# Reshaping a helical minibinder against a DUF3293 protein

An aspartate juts from a helix of the DUF3293 domain-containing protein of an Opitutae bacterium, between a row of charged side chains and a greasier patch. This surface was the target for an 89-residue minibinder, which faced it with its first and third helices. All structures and binding effects described here came from computation, and none is an experimental finding.

Target sequence: MTLSPSPSRRGAFFFYADALAKTSMNPAYFETVFLVDPKFVGHPPERFAVITAHNPKDQLLDENENRRLLEKLEESLLDSDKSFFPVTGSSPDGTHKEAGFGISCTLREALCIGMGFNQNAIYWIERENLQVIECSSGKAQDLGSWKDRLRT

Starting binder: MSEEERERERRREEFKEIGRRLTRAFFRLLERLERGDESVLEPLREIREFFARVAAESDDPEIAEDARFKLMPADIHHRVLLAEIAARR

Co-folded model of the target and the binder:
């Protein structure tokens, strides 16, 4: 593990174990770090989502298909006049990456976008507080600070 | 590039422009619906039906796929909003 947990409320171990025990979501969602080009880092929106179109329903697709789906997500954002920037979700060891976008929007918009691209979950950031949210239920798990997960 | 390929690309660009304008209109109408303006239901239905018709009937698979992707997130948003409004009653 190249990263320390960010224990802002309860001990890092207690939050980590508790989060895993309370959800059926893939545990990888709770360990994700975010790769962002430094030119987009300085002034993040107060509220934004991180959403990918890769691997809908957590079913691994090949690179060409995932690129095509991401192009459709980008086109949808442009068509709806949303402000967004590239973000790649990554496992901490870098072996699994899903390109996506940070999107300035409401939470309802974020959930609708994620569901429209058959994503099981999206990430929601509000004033540095990072959550992963299951699209089908709206169930959220706190993951601490966005900055602690950010890699540039 | 053959003349037929140029015609296909021109039609694809035309659809992208139409789709962009209708998608923006759709989301602006959804904002009004969220505030309780039910007069927007008919225009919303018309836009959804347009994308559904293109997705079903276009002889260009790329245009049909584009129409499906424009419809799906917008339709989900619309259905969620209607459910939220119904729950307030």
């Amino acid at each position: 593990m190249t990263l320390s947990p960010s224990p802002s409320r309860r001990g890092a171990f207690f939050f980590y174990a508790d989060a895993l025990a309370k959800t059926s979501m893939n545990p990888a969602y709770f360990e994700t770090v975010f790769l962002v080009d430094p030119k987009f880092v300085g002034h993040p929106p107060e509220r934004f989502a991180v959403i990918t179109a890769h691997n809908p329903k957590d079913q691994l697709l090949d690179e060409n298909e995932n690129r095509r789906l991401l192009e459709k997500l980008e086109e949808s954002l442009l068509d709806s006049d949303k402000s967004f920037f590239p973000v790649t979700g990554s496992s901490p060891d870098g072996t699994h990456k899903e390109a996506g976008f940070g999107i300035s929007c409401t939470l309802r918009e974020a959930l609708c976008i994620g569901m429209g691209f058959n994503q099981n979950a999206i990430y929601w950031i509000e004033r540095e507080n990072l959550q992963v949210i299951e699209c089908s239920s709206g169930k959220a798990q706190d993951l601490g600070s966005w900055k602690d997960r950010l890699r540039t | 590039m053959s003349e037929e390929e140029r015609e296909r690309e021109r039609r694809r660009e035309e659809f992208k422009e139409i789709g962009r304008r209708l998608t923006r209109a759709f989301f602006r109408l959804l904002e009004r619906l969220e505030r309780g303006d039910e007069s927007v239901l008919e225009p919303l239905r018309e836009i959804r039906e347009f994308f559904a018709r293109v997705a079903a009937e276009s002889d260009d698979p790329e245009i049909a796929e584009d129409a499906r992707f424009k419809l799906m997130p917008a339709d989900i948003h619309h259905r969620v909003l209607l459910a939220e409004i119904a729950a307030r009653r």

At the outset, the binder's first helix lay along the target's Glu75, Asp79 and Ser80, and its third covered the target's Lys72, Cys112, Met115, Gly116 and Phe117. Each variant was built on the best design so far, the working design, and compared with it.

## E65Q and I76W

Substituting E65Q and I76W together in the third helix lowered predicted affinity. Binder Glu65 had formed a salt bridge with the target's Arg68, while Ile76 had rested on the target's Cys112 and Met115. The variant had no reliable pose, so the loss of charge and the added bulk could not be judged separately.

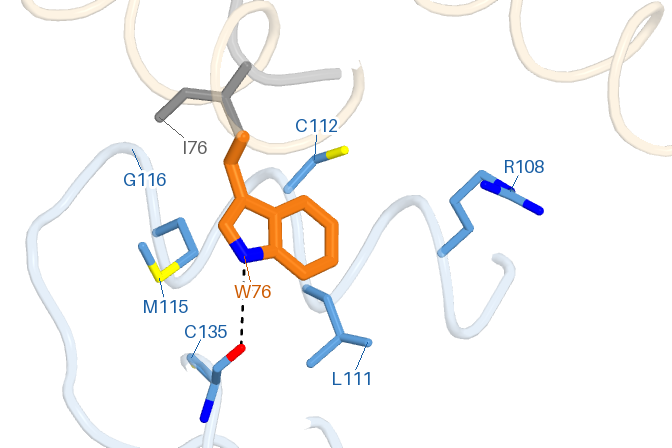
I76W near target Cys112, Met115 and Gly116, with the old side chain gray, the new one orange and target residues blue. Here and below, any dashes link polar atoms that lie close in one sampled model; only those that persist from model to model count as bonds in the text.

## F69L

With F69L, the binder was less likely to bind, by the model. Its third-helix Phe69 had lain against the target's Leu69, Lys72 and Phe117, and the leucine version could not be placed with confidence. A smaller, branched side chain may cover that surface less well than a flat ring.

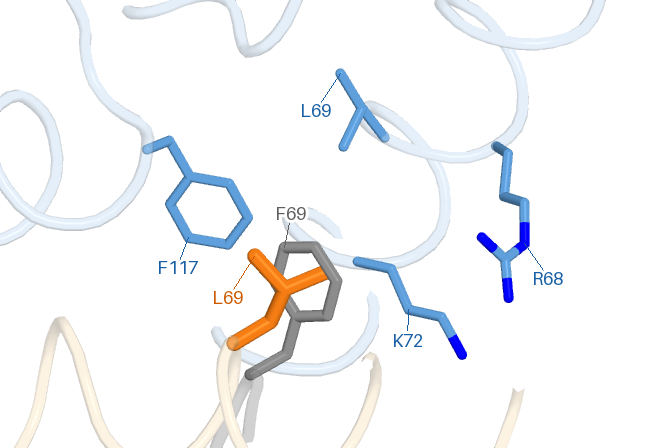
F69L beside target Arg68, Leu69, Lys72 and Phe117.

## I76M

I76M left predicted affinity about level and was not kept. The methionine touched the target's Met115 but not Cys112, and the binder shifted so that its Phe27 reached the target's Glu109 and Ile113. Those gains may have offset the loss.

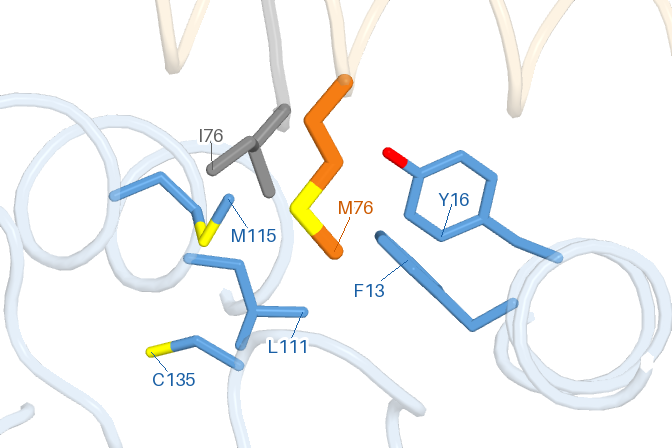
I76M near target Leu111, Met115 and Cys135, with the old binder laid onto the new pose.

## T23R

T23R, in the first helix, came out far ahead in the prediction. Threonine had simply leaned on the target's Asp79 and Ser80. Arginine lay along Ser76 and Asp79 and formed a salt bridge with the aspartate, so it probably contributed both packing and complementary charge.

The pose moved too, bringing binder Arg24 and Phe27 against Asp79, while binder Lys70 gave up its bridge to that residue and Phe69 left the target's Phe117. This variant became the working design.

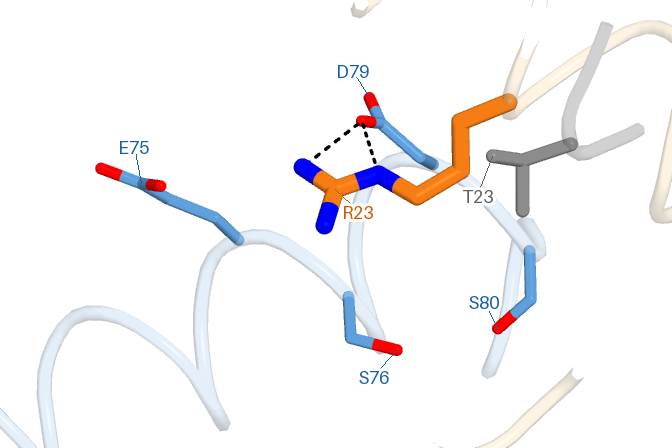
T23R among target Glu75, Ser76, Asp79 and Ser80.

## E65Y

E65Y was expected to hurt. The binder traded its salt bridge from Glu65 to the target's Arg68 for a tyrosine that lay on Arg68 and Lys72 and hydrogen-bonded to the target's own Glu65. Binder Glu62 took over the bridge, but binder Glu34 lost its pairing with the target's Arg108. The new contacts apparently did not repay these losses.

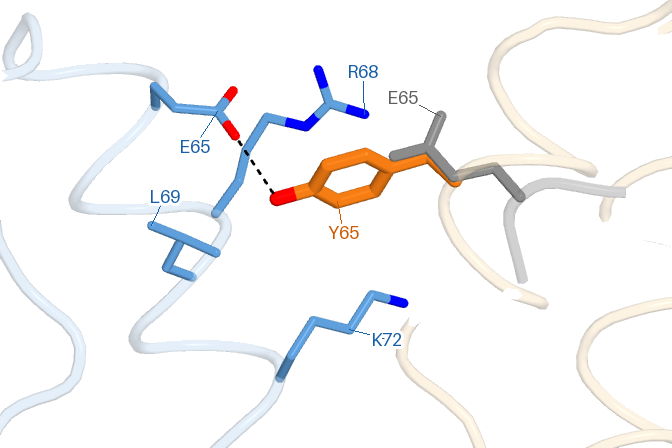
E65Y beside target Glu65, Arg68, Leu69 and Lys72.

## R20K

The prediction hardly moved for R20K, and the working design kept its arginine. First-helix Arg20 had by now been both touching and salt-bridging the target's Asp79, which lysine only grazed. That particular bridge seemed to be worth little.

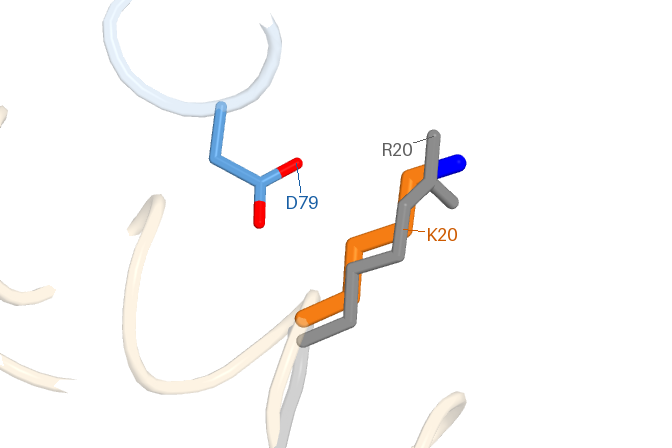
R20K next to target Asp79.

## F27A

F27A was expected to be a much weaker binder. The first-helix ring had covered the target's Asp79 and Ser80, whereas alanine made no lasting contact. The binder shifted, and its Arg24 stopped packing against Asp79. Even on this polar surface, a large ring seemed to help seat the helix.

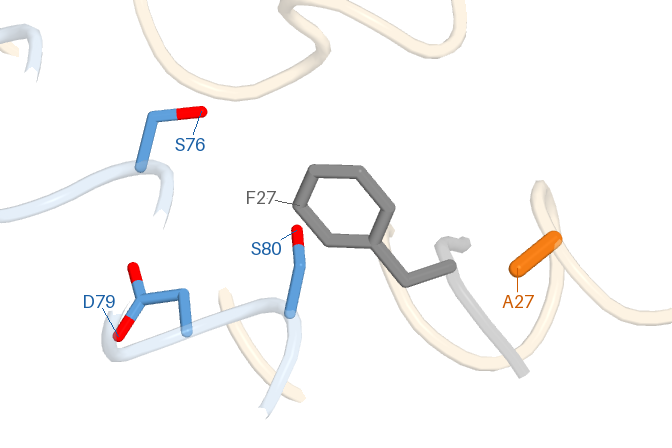
F27A near target Ser76, Asp79 and Ser80.

## R20H and R68A

Predicted affinity rose when the binder received R20H and R68A together. In place of arginine's salt bridge, His20 hydrogen-bonded to the target's Asp79 and packed against both it and Glu75. Binder position 68, in the third helix, had no steady contact before or after. That made histidine the likelier cause, though this variant alone could not establish it. Both substitutions were carried forward.

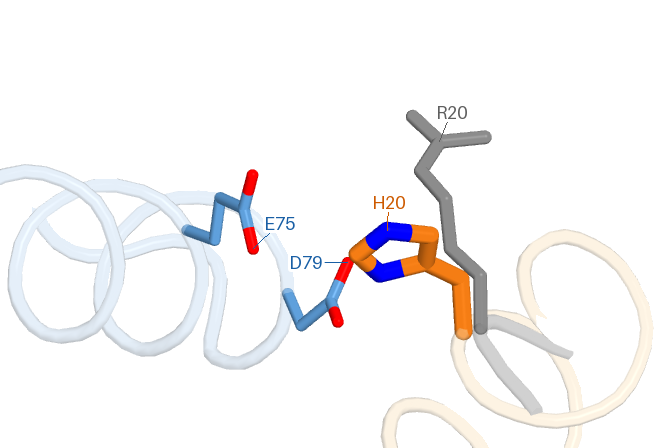
R20H beside target Glu75 and Asp79.

## R23F

R23F fell far behind in the prediction. Binder Arg23 had packed on the target's Ser76 and paired with Asp79, and with phenylalanine no dependable pose emerged. A ring offers bulk but neither positive charge nor hydrogen bonds, a plausible mismatch for a carboxylate.

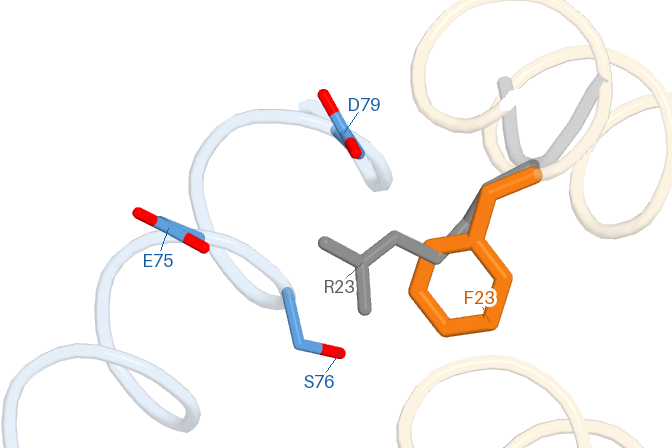
R23F near target Glu75, Ser76 and Asp79, with the variant laid onto the earlier pose.

## R23Q and F27L

Combining R23Q and F27L made the design far less likely to bind, by the model. The first helix lost both the charge facing the target's Asp79 and the ring covering Asp79 and Ser80, and the binder's placement became uncertain. Either substitution could have been responsible.

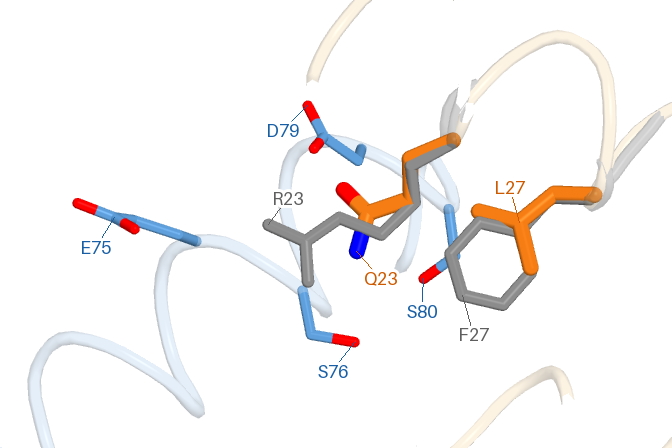
R23Q and F27L near target Glu75, Ser76, Asp79 and Ser80, with the variant laid onto the earlier pose.

## R28I and L81F

Predicted affinity dropped sharply with R28I in the first helix and L81F in the third. Binder position 28 made no steady contact either way, and phenylalanine lost Leu81's faint touch on the target's Arg108. Such small local changes did not explain the result. The binder did shift, however, breaking the bridge from its Arg24 to the target's Asp79 and bringing its Asp66 near the like-charged Glu75 of the target.

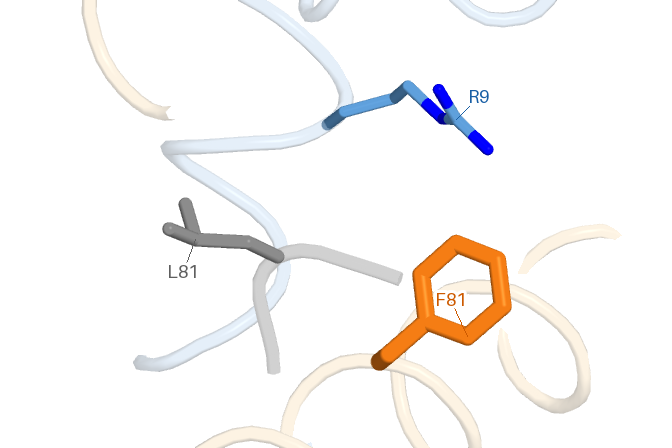
L81F and target Arg9, with the old binder laid onto the new pose.

## F69L with His20 and Arg23

Made on the updated working design, F69L was expected to hurt badly. Phenylalanine had rested on the target's Lys72, which leucine scarcely reached. Binder His20 and Arg23 also lost their packing on the target's Glu75 and Ser76, respectively, suggesting that the ring supported the neighboring helix's fit too.

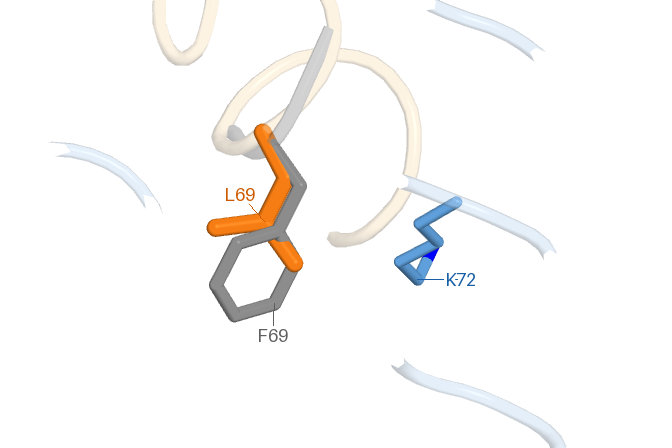
F69L beside target Lys72, with the old binder laid onto the new pose.

## F27L

On its own, F27L gave much lower predicted affinity. Leucine still met the target's Ser80 but no longer Asp79, and binder Asp66 drew close to the target's Glu75. Hydrophobicity alone seemed insufficient without the ring's breadth. The earlier pairing with R23Q therefore revealed little about glutamine.

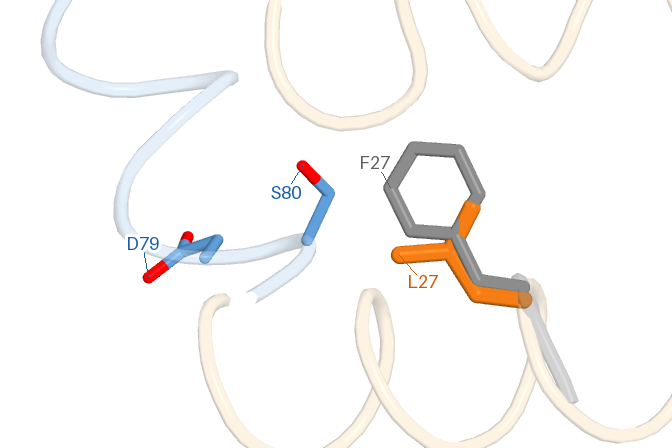
F27L near target Asp79 and Ser80, with the old binder laid onto the new pose.

## E34H

The model rated E34H far less likely to bind. Glu34, late in the binder's first helix, had packed against the target's Arg108 and formed a salt bridge with it. Histidine kept only a hydrogen bond, and binder Pro73 came away from the target's Ile113. A negative charge probably anchors this end better than a mostly neutral ring.

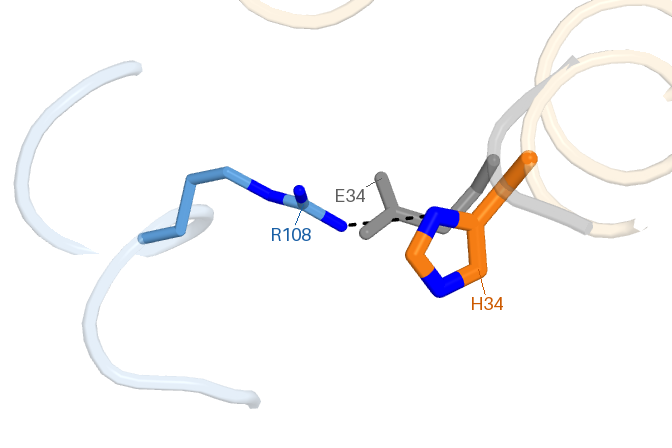
E34H facing target Arg108.

## H20R

H20R was expected to be a weaker binder. Arginine restored the salt bridge to the target's Asp79 but gave up histidine's packing on Glu75 and Asp79, and binder Arg23 and Phe69 lost packing contacts too. Because binder Ala68 stayed in place, this comparison isolated a benefit from His20, perhaps through its compact fit.

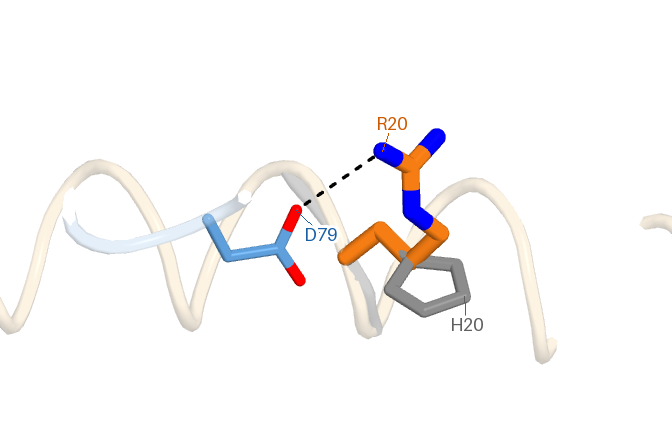
H20R beside target Asp79, with the old binder laid onto the new pose.

## R24H

R24H came out behind in the prediction. First-helix Arg24 had packed against and salt-bridged the target's Asp79. Histidine instead hydrogen-bonded to the target's Asp81, which also gained a bridge from binder Arg28. Contact with Asp81 appeared to be a poor exchange for contact with Asp79.

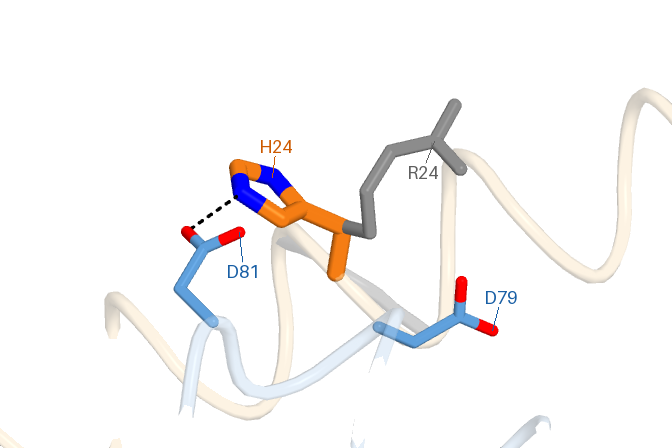
R24H near target Asp79 and Asp81, with the old binder laid onto the new pose.

## E65V

With E65V, predicted affinity was far lower. The binder's glutamate had paired with the target's Arg68, and the valine variant found no convincing pose. Valine lacks the charge and is also a poorer helix former, and either could have mattered.

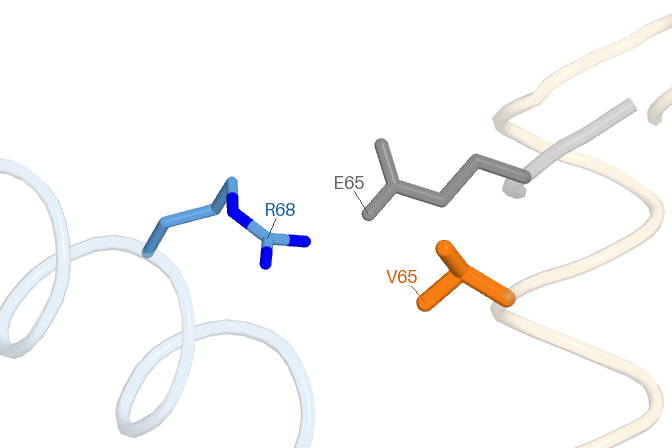
E65V next to target Arg68.

## P73Q

P73Q, in the third helix, was expected to help. Proline had touched the target's Cys112 and Ile113. Glutamine packed on Gly116 and Phe117 and hydrogen-bonded to the Gly116 backbone, which proline cannot do. Removing a proline may also have relaxed the helix.

Binder Lys16 gained a bridge to the target's Glu75, while binder Val80 and Glu84 settled against Cys112 and Arg108, respectively. The substitution was kept, although binder Phe27 left Asp79 and binder Glu65 lost its bridge to the target's Arg68.

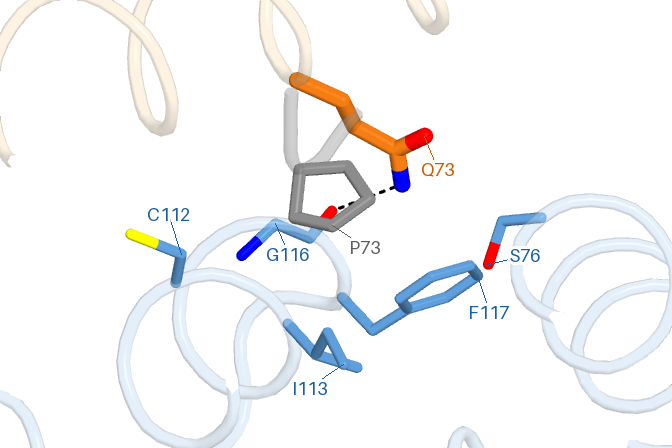
P73Q among target Ser76, Cys112, Ile113, Gly116 and Phe117.

## What this target wants from a binder

The best design carried R20H, T23R, R68A and P73Q. It had a confidently modelled interface and came out far ahead of the start in the prediction.

Final binder: MSEEERERERRREEFKEIGHRLRRAFFRLLERLERGDESVLEPLREIREFFARVAAESDDPEIAEDAAFKLMQADIHHRVLLAEIAARR

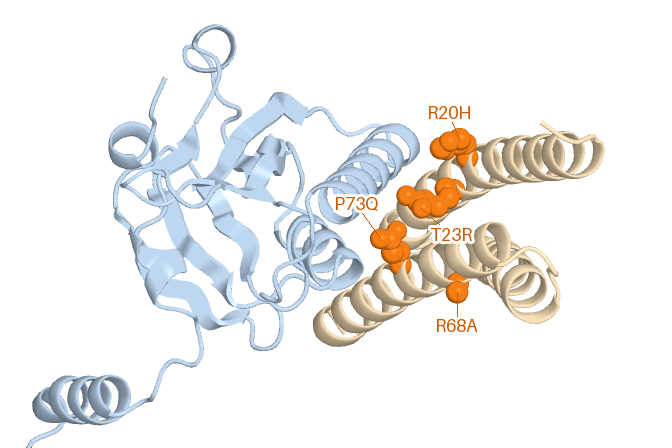
The final complex, with the target pale blue, the binder pale orange and side chains that differ from the start as orange spheres.

On the binder's first helix, the predictions favor surrounding the target's Asp79 with histidine at 20 and arginines at 23 and 24. They also favor phenylalanine at 27 over the target's Ser80, and glutamate at 34 opposite its Arg108.

On the third helix, they favor phenylalanine at 69 against the target's Lys72 and Phe117, and glutamine at 73 to reach the Gly116 backbone. Position 76 accepted either isoleucine or methionine against the target's Met115. Glutamate at 65 fared better than tyrosine or valine, although its salt bridge was absent from the final model.

The predictions argue against shrinking either phenylalanine, putting a hydrophobic ring at 23, or removing the charge at 24 or 34. Nor do they reward every salt bridge: at binder position 20, a closely packed histidine was preferred to an arginine that formed one.